The starting design is a helical minibinder of 82 residues, and its target is a bacterial cupin type-2 domain-containing protein.

Target sequence: MDVETALNMISVVDLSEGKRTDLPDGSWVCELVSGPLNGAECTTMGFSTWRPGASTRQMVHETEEMAFIVSGEGKLSVGDKFVSYKAGQGVLIPAGVPHGVVNDSDQDMTMVYIFSHPEYPPTKAAGES

Starting design: DDLDDLLDYLVRNADRFNAEDWARLEERVREALEKYGEAAQEKIRAVVERFREDEYHKSQGRFFAMYFLEDILDDADASLFR

Here is the predicted structure of the unmutated complex.
Amino acid sequence: MDVETALNMISVVDLSEGKRTDLPDGSWVCELVSGPLNGAECTTMGFSTWRPGASTRQMVHETEEMAFIVSGEGKLSVGDKFVSYKAGQGVLIPAGVPHGVVNDSDQDMTMVYIFSHPEYPPTKAAGES
Amino acid sequence: DDLDDLLDYLVRNADRFNAEDWARLEERVREALEKYGEAAQEKIRAVVERFREDEYHKSQGRFFAMYFLEDILDDADASLFR
Repeated sequence: MDVETALNMISVVDLSEGKRTDLPDGSWVCELVSGPLNGAECTTMGFSTWRPGASTRQMVHETEEMAFIVSGEGKLSVGDKFVSYKAGQGVLIPAGVPHGVVNDSDQDMTMVYIFSHPEYPPTKAAGES
Repeated sequence: DDLDDLLDYLVRNADRFNAEDWARLEERVREALEKYGEAAQEKIRAVVERFREDEYHKSQGRFFAMYFLEDILDDADASLFR
């Protein structure tokens, strides 16, 4: 493959160009790499911001999720337990693990998130009530 | 009716909502709750229950919609005891 062909296959996406989805509390996620956006075969990557006081319901992904915490701090809620994380840390959420995002701090928490799936993976609500 | 249509619109389009869309939707859902009380609550609860079925969903916005509706229901339940 020559260099010019390789350059045309590379995708560089500004945060303003991604697929943004807002939550009602002002938190948001922005998909930057995926099959639909730029032809990724195996992986989704994006950026998310979680406002102070954010607390999601718990979900279960069919595939792995990973994250790198860019700024701030927060927690995963896993059942009735919590796992704390902060800027500079990598996070692995194995497939099948119920989890939610909690930011009980007074500042935004931001992260790069990754799914081992070329788009938002098959996901269901946690808890069989 | 208008609430059924509103909830269907929410479920189908949540991936595309910005903050203004959520604010307008919240206002309309809360107006329906104020006007119709328990009947509106039951319709909203039915939508949430469908989301919580064991079926997998591939739309992140639909889960944001579920969070939104559950928070509204929690607020409404708390108000019933005041």

The binder's fourth helix supplies most of the interface. Its Phe63, Phe64, Tyr67 and Phe68 cover a surface that includes the target's Leu23, Pro24, Val29, Met59 and Tyr120, while its Glu70, Asp71 and Asp74 form salt bridges with target Arg57. The loop before this helix runs along target residues 122 to 124, and Trp22 of the second helix lies against target residues 22 to 24. All structures and binding effects described here are model predictions, not experimental findings.

The first round changes the fourth helix, with leucine in place of Gln60, methionine in place of Phe63 and methionine in place of Glu70. The result is expected to be a stronger binder and becomes the best design so far. Gln60 rested only on target Tyr120, whereas leucine also reaches target Thr21 and Val29, a patch suited to a nonpolar side chain. Met63 covers less than phenylalanine did, keeping target Thr123 and Lys124. Met70 gives up the salt bridge to target Arg57 but stays against it and adds a backbone hydrogen bond. The three mutations share the credit.

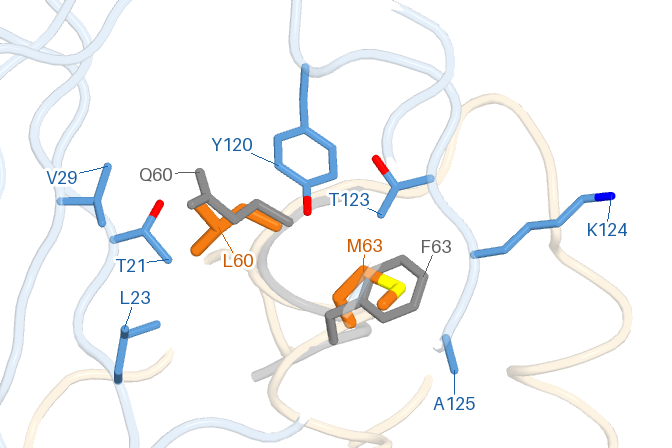
Leu60 and Met63 near target Thr21, Val29, Tyr120 and Thr123, with old side chains gray, new ones orange and target residues blue. In every panel, a dashed line is a polar contact in that particular model; the text goes by what most predictions agree on, which may be fewer bonds.

Valine in place of Lys58, in the binder's loop, leaves predicted binding about the same and is not kept. Lysine only grazes target Tyr120 and Pro121, and valine only grazes that tyrosine, so little is lost or gained.

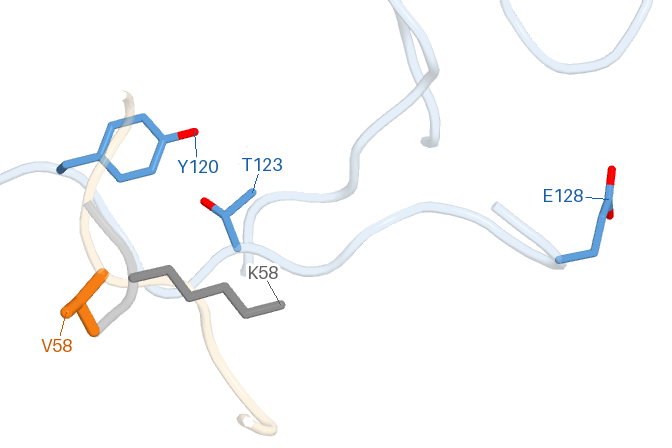
Valine in place of Lys58, with target Tyr120, Thr123 and Glu128.

With serine in place of Leu60 and phenylalanine in place of Met63, the design is expected to be a much weaker binder. It has no reliable modelled pose, so its contacts cannot be read. The starting design accommodated Phe63, which casts some suspicion on the small, polar serine.

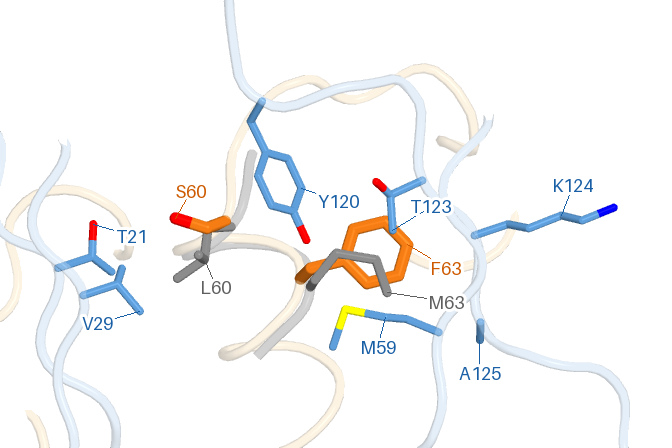
Ser60 and Phe63, with target Thr21, Val29, Met59 and Tyr120.

The next round puts glycine in place of Leu60, and a weaker binder is expected. Leucine's packing against target Thr21, Val29 and Tyr120 shrinks to a faint touch on the tyrosine. This single mutation suggests that the patch needs filling, although glycine may also loosen the helix.

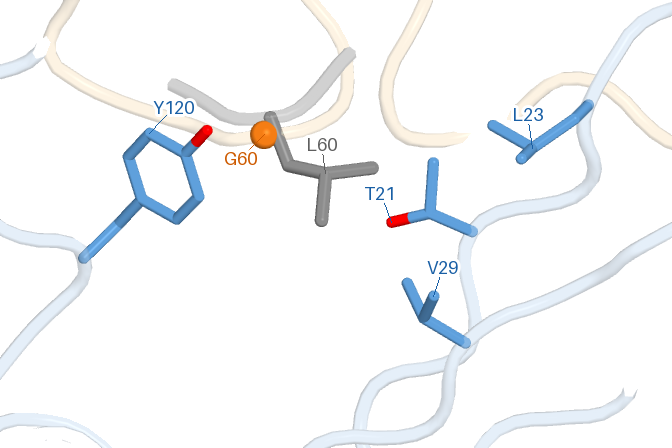
Glycine in place of Leu60, with target Thr21, Leu23, Val29 and Tyr120.

Serine in place of Gly61 and aspartate in place of Met63, both in the fourth helix, make no real difference to predicted binding and are set aside. Serine, like glycine, just brushes target Thr21. Aspartate leaves target Thr123 and Lys124 and hydrogen-bonds to target Tyr120 instead, so position 63 apparently has more than one way to contribute.

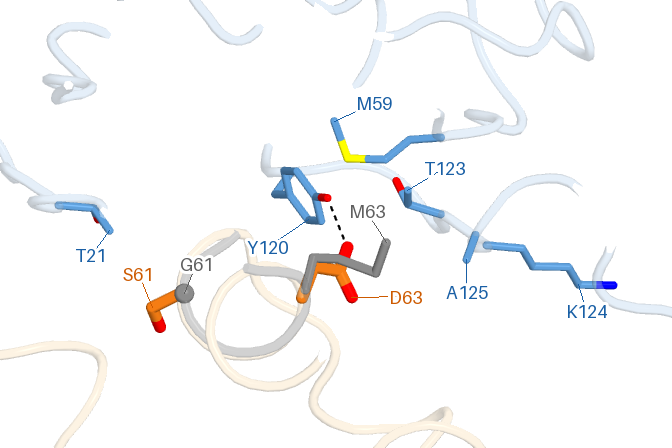
Ser61 and Asp63, with target Thr21, Tyr120, Thr123 and Lys124.

Another round on this helix combines histidine in place of Met63, phenylalanine in place of Tyr67 and methionine in place of Asp74. This variant is expected to be a weaker binder. Histidine keeps methionine's partners. Phe67 gains target Met59 but lacks the hydroxyl that bonded to the backbone of target Gln58. Met74 cannot form the salt bridge to target Arg57, and the binder's Met70 loses its backbone bond there. A looser hold on the arginine is a plausible cause, though no mutation is isolated.

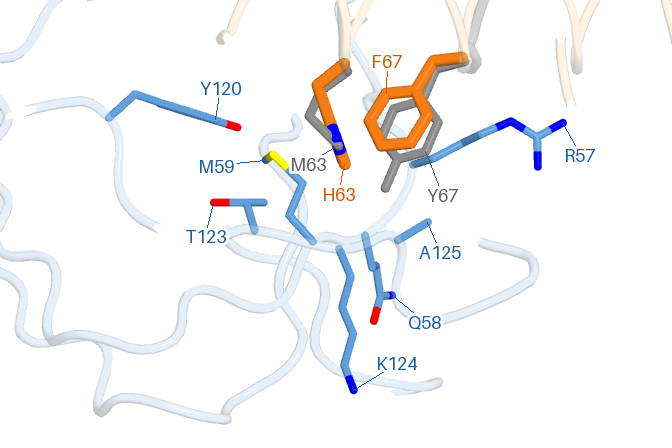
His63 and Phe67, with target Arg57, Gln58, Met59 and Thr123.

Glutamate in place of Arg52, in the third helix, and histidine in place of Glu55, in the loop, leave expected binding essentially unchanged and are not adopted. Both original residues make only glancing contact, as does the histidine. Glu52 brings a like charge near target Glu128, with no evident net cost.

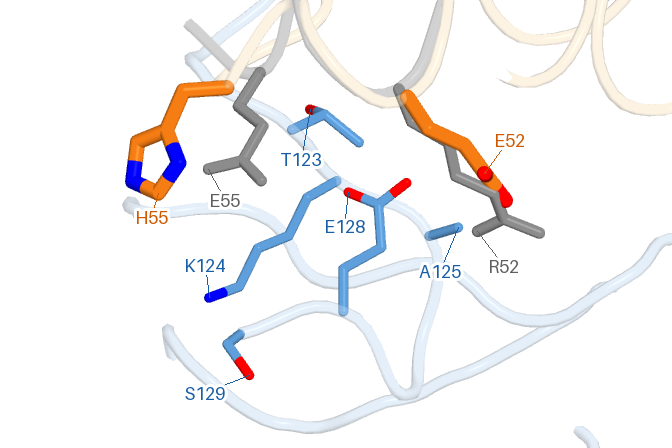
Glu52 and His55, with target Thr123, Lys124 and Glu128.

Leucine in place of Ala19, in the second helix, is paired with phenylalanine in place of Ser59, in the loop. A far weaker binder is expected. Alanine skimmed target Asp22, while leucine settles against target Gly26. Phenylalanine, like serine, hardly reaches target Tyr120. The binder's Met70 loses its backbone bond to target Arg57, but the contacts do not explain so large a drop.

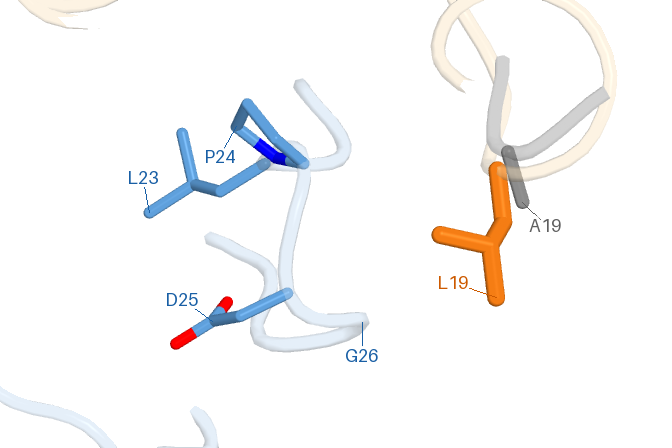
Leucine in place of Ala19, beside target residues Leu23 to Gly26.

When phenylalanine is put in place of Met70, the design is expected to be a weaker binder. The ring still lies against target Arg57, but the backbone hydrogen bond disappears. Flexible methionine may fit beside the arginine in a way that a rigid ring cannot.

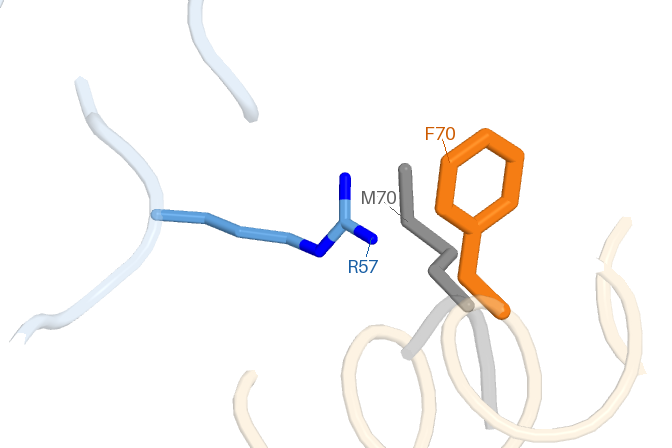
Phenylalanine in place of Met70, beside target Arg57.

Asparagine in place of the loop's His57, tyrosine in place of Met63 and leucine in place of Asp71 give what is expected to be a much weaker binder. The modelled pose is too uncertain to interpret. His57 had only slight contact with target Pro122, and Met63 lay against target Thr123 and Lys124. Leucine cannot replace Asp71's salt bridge to target Arg57, which may be part of the cost.

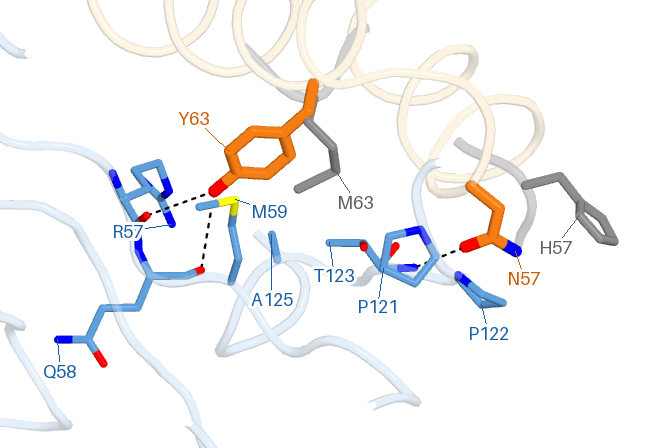
Asn57 and Tyr63, with target Met59, Pro122, Thr123 and Ala125.

With glutamine in place of Gly61, the expectation is a weaker binder. Glycine scarcely met target Thr21, while glutamine both presses against it and hydrogen-bonds to it, so the contacts do not account for the result. Since serine was tolerated in an earlier pair, this spot may simply favor a small residue.

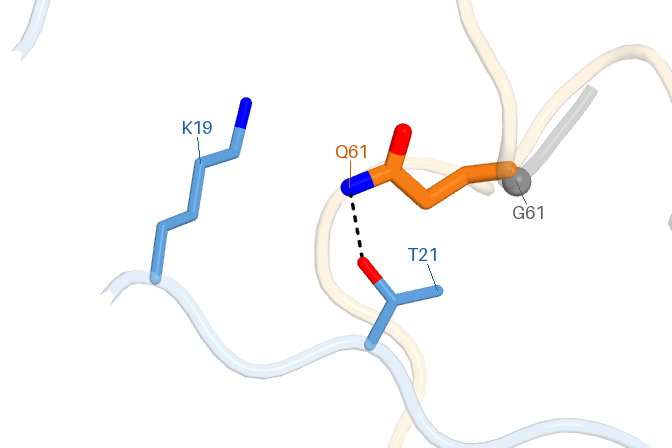
Glutamine in place of Gly61, with target Lys19 and Thr21.

The next round tries lysine in place of Tyr56, in the loop, and phenylalanine in place of Tyr67. This design is expected to be a stronger binder and becomes the best design so far. Tyr56 hydrogen-bonded to target Glu62 and lay against target Pro122 and Lys124, whereas lysine holds no lasting contact. Phe67 again trades the bond to target Gln58's backbone for contact with target Met59, a good partner for a nonpolar ring, and the binder's Arg52 now reaches target Glu128. Neither mutation can be credited alone, but Phe67 now looks less likely to have caused the earlier loss.

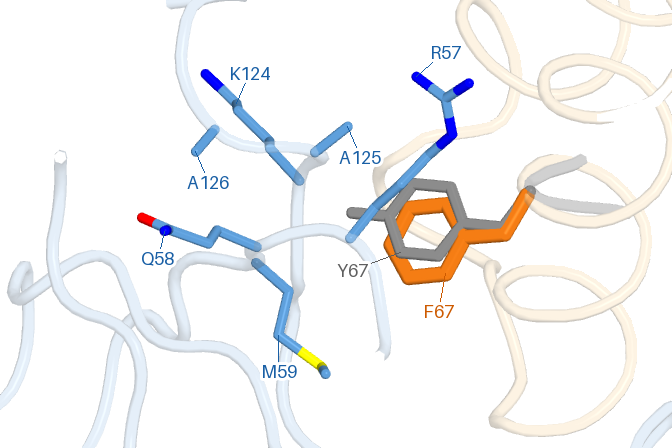
Phenylalanine in place of Tyr67, with target Arg57, Gln58, Met59 and Ala125.

Isoleucine in place of Lys58 is expected to make a stronger binder, and it too is carried forward. Where lysine only skimmed the target, isoleucine rests against target Thr123, and the binder's Glu55 gains a backbone-to-backbone hydrogen bond with the same residue. The branched side chain may seat the loop along this target strand. Valine brought no such gain, perhaps because it is shorter or because it was tried in an earlier design.

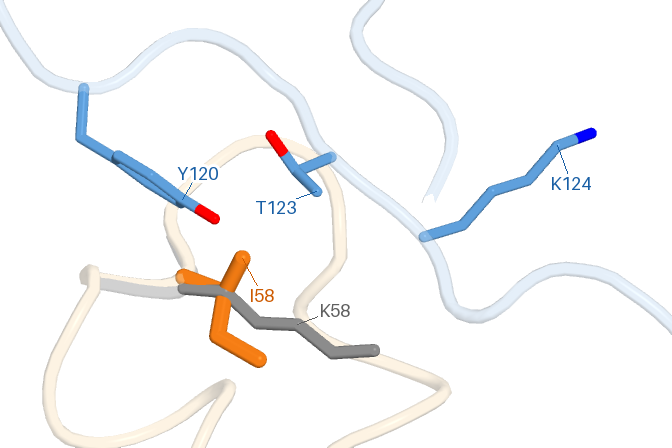
Isoleucine in place of Lys58, with target Tyr120, Thr123 and Lys124.

Combining alanine in place of Ser59, isoleucine in place of Leu60 and histidine in place of Met63 is expected to yield a far weaker binder. Each new residue keeps its predecessor's partners, yet the binder's Glu55 and Ile58 both lose their hold on target Thr123. Changes at the start of the helix may be displacing the neighboring loop.

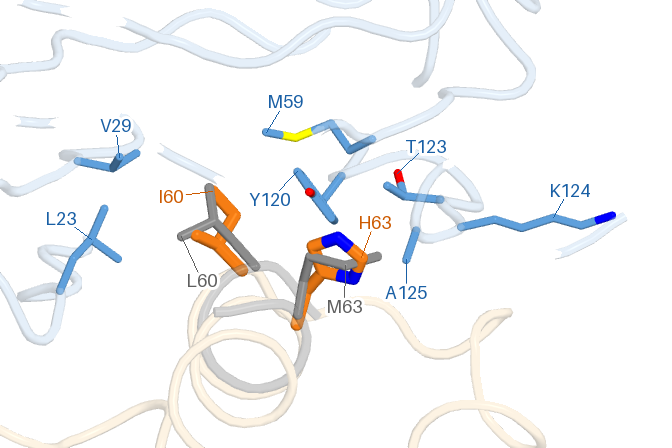
Ile60 and His63, with target Val29, Tyr120, Thr123 and Lys124.

Isoleucine in place of Leu60 returns, now with tryptophan in place of Phe67, and a much weaker binder is expected. Ile60 misses target Thr21. The larger ring at 67 gains target Thr56 but loses target Ala125, and the binder's Phe64 shifts from target Met59 to Pro24, which suggests crowding. Isoleucine, branched close to the backbone, may also suit the helix less well than leucine, but it is never tested alone.

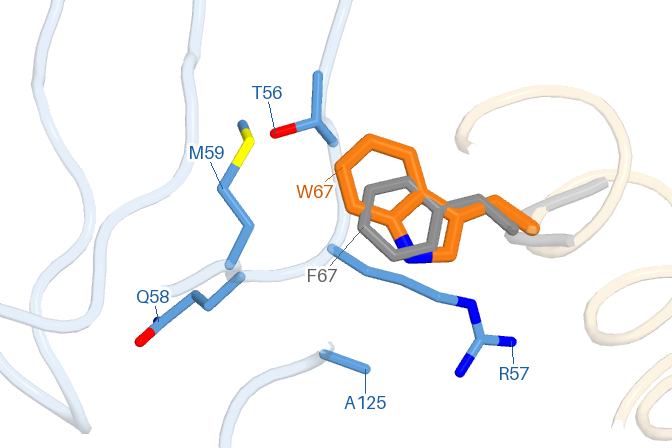
Tryptophan in place of Phe67, with target Thr56, Arg57, Met59 and Ala125.

A variant with tyrosine in place of Lys56, leucine in place of Ile58 and glutamate in place of Met70 is expected to be a weaker binder. Tyr56 regains contact with target Glu62, and Glu70 restores a salt bridge to target Arg57. However, Leu58 leaves target Thr123, and the binder's Glu55 loses its backbone bond there. The added charge pair apparently does not make up for a less well anchored loop.

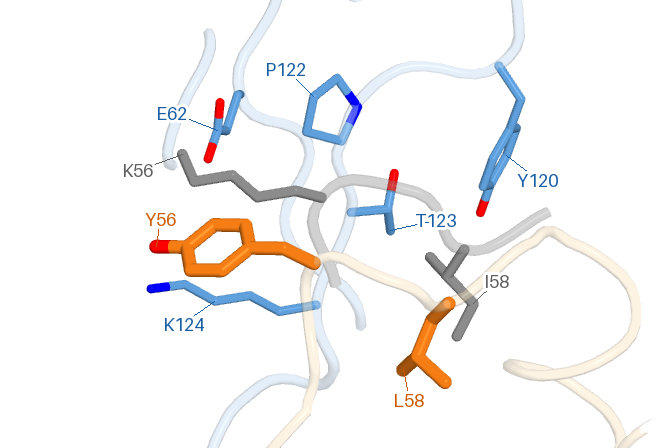
Tyr56 and Leu58, with target Glu62, Tyr120 and Thr123.

Glycine in place of Glu55 leaves predicted binding roughly level and is not retained. Position 55 loses its hold on target Thr123 and Lys124, and Ile58 slips off the threonine, but the binder's Lys56 takes over both the backbone bond and the contact with target Lys124. The backbone pairing seems to matter more than which residue supplies it.

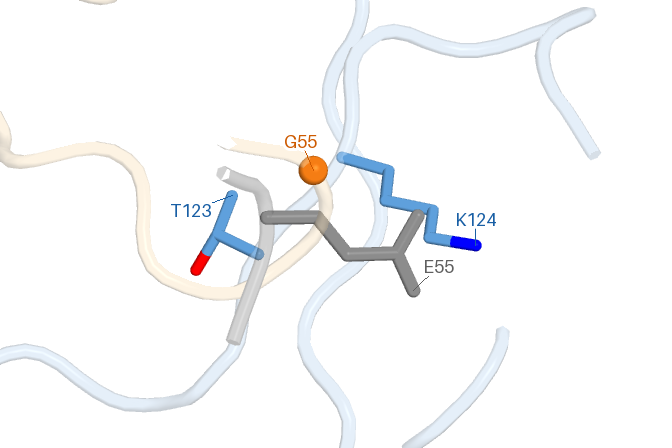
Glycine in place of Glu55, with target Thr123 and Lys124.

With proline in place of Leu60 and methionine in place of Asp71, a weaker binder is expected. Proline keeps leucine's partners, but methionine gives up the salt bridge to target Arg57, and the binder's Glu55 moves near the like charge of target Glu62. Either electrostatic change could contribute, as could proline's constraint on the backbone.

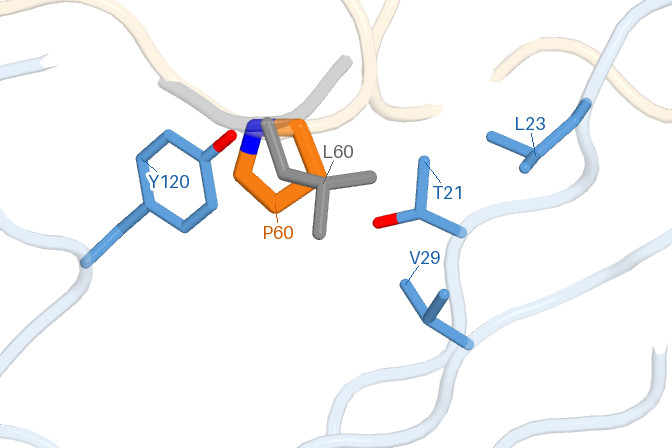
Proline in place of Leu60, with target Thr21, Val29 and Tyr120.

Aspartate in place of Arg52, glycine in place of Glu55 and glycine in place of Lys56 are together expected to make a far weaker binder. No dependable pose emerges. Arg52 had formed a salt bridge with target Glu128, which aspartate cannot do. Gly55 was tolerated alone when Lys56 took over its contacts, so adjacent glycines may leave the loop too flexible.

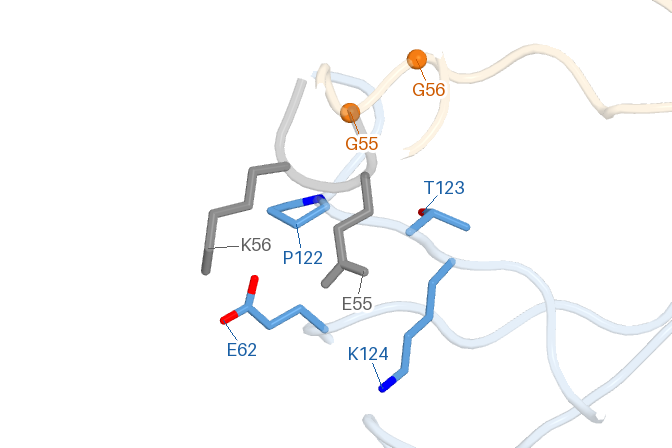
Gly55 and Gly56, laid onto the earlier design's pose, with target Glu62, Pro122, Thr123 and Lys124.

The best design overall is the one made by putting isoleucine in place of Lys58. It differs from the start by Lys56, Ile58, Leu60, Met63, Phe67 and Met70, has a confidently modelled interface, and is expected to be a much stronger binder than the starting design.

Final design: DDLDDLLDYLVRNADRFNAEDWARLEERVREALEKYGEAAQEKIRAVVERFREDEKHISLGRMFAMFFLMDILDDADASLFR

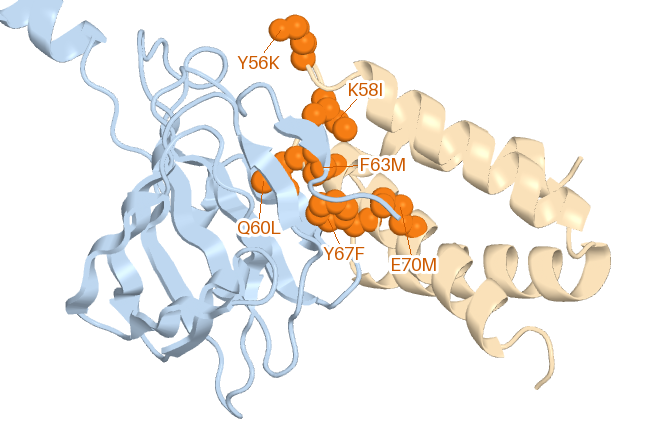
The whole final complex, with the target pale blue, the binder pale orange and side chains that differ from the start as orange spheres.

For this target, the predictions favor a helix with leucine at binder position 60, filling the patch of target Thr21, Val29 and Tyr120, and a small residue at 61. Position 63 appears to accept methionine or aspartate, while phenylalanine at 67 suits target Arg57 and Met59. Around target Arg57, the favored arrangement is flexible methionine at 70 with aspartates at 71 and 74. The loop does best with isoleucine at 58 and a backbone hydrogen bond to target Thr123, alongside the binder's Arg52 paired with target Glu128. The binder's Trp22, Phe64 and Phe68 cover target Leu23 and Pro24, though they are never varied.

The clearest things to avoid are glycine at 60, glutamine at 61 and phenylalanine at 70, each predicted to weaken binding on its own. Combined mutations also argue, less firmly, against isoleucine at 60, histidine at 63, tryptophan at 67, removing the acids at 71 or 74, and adjacent glycines in the loop.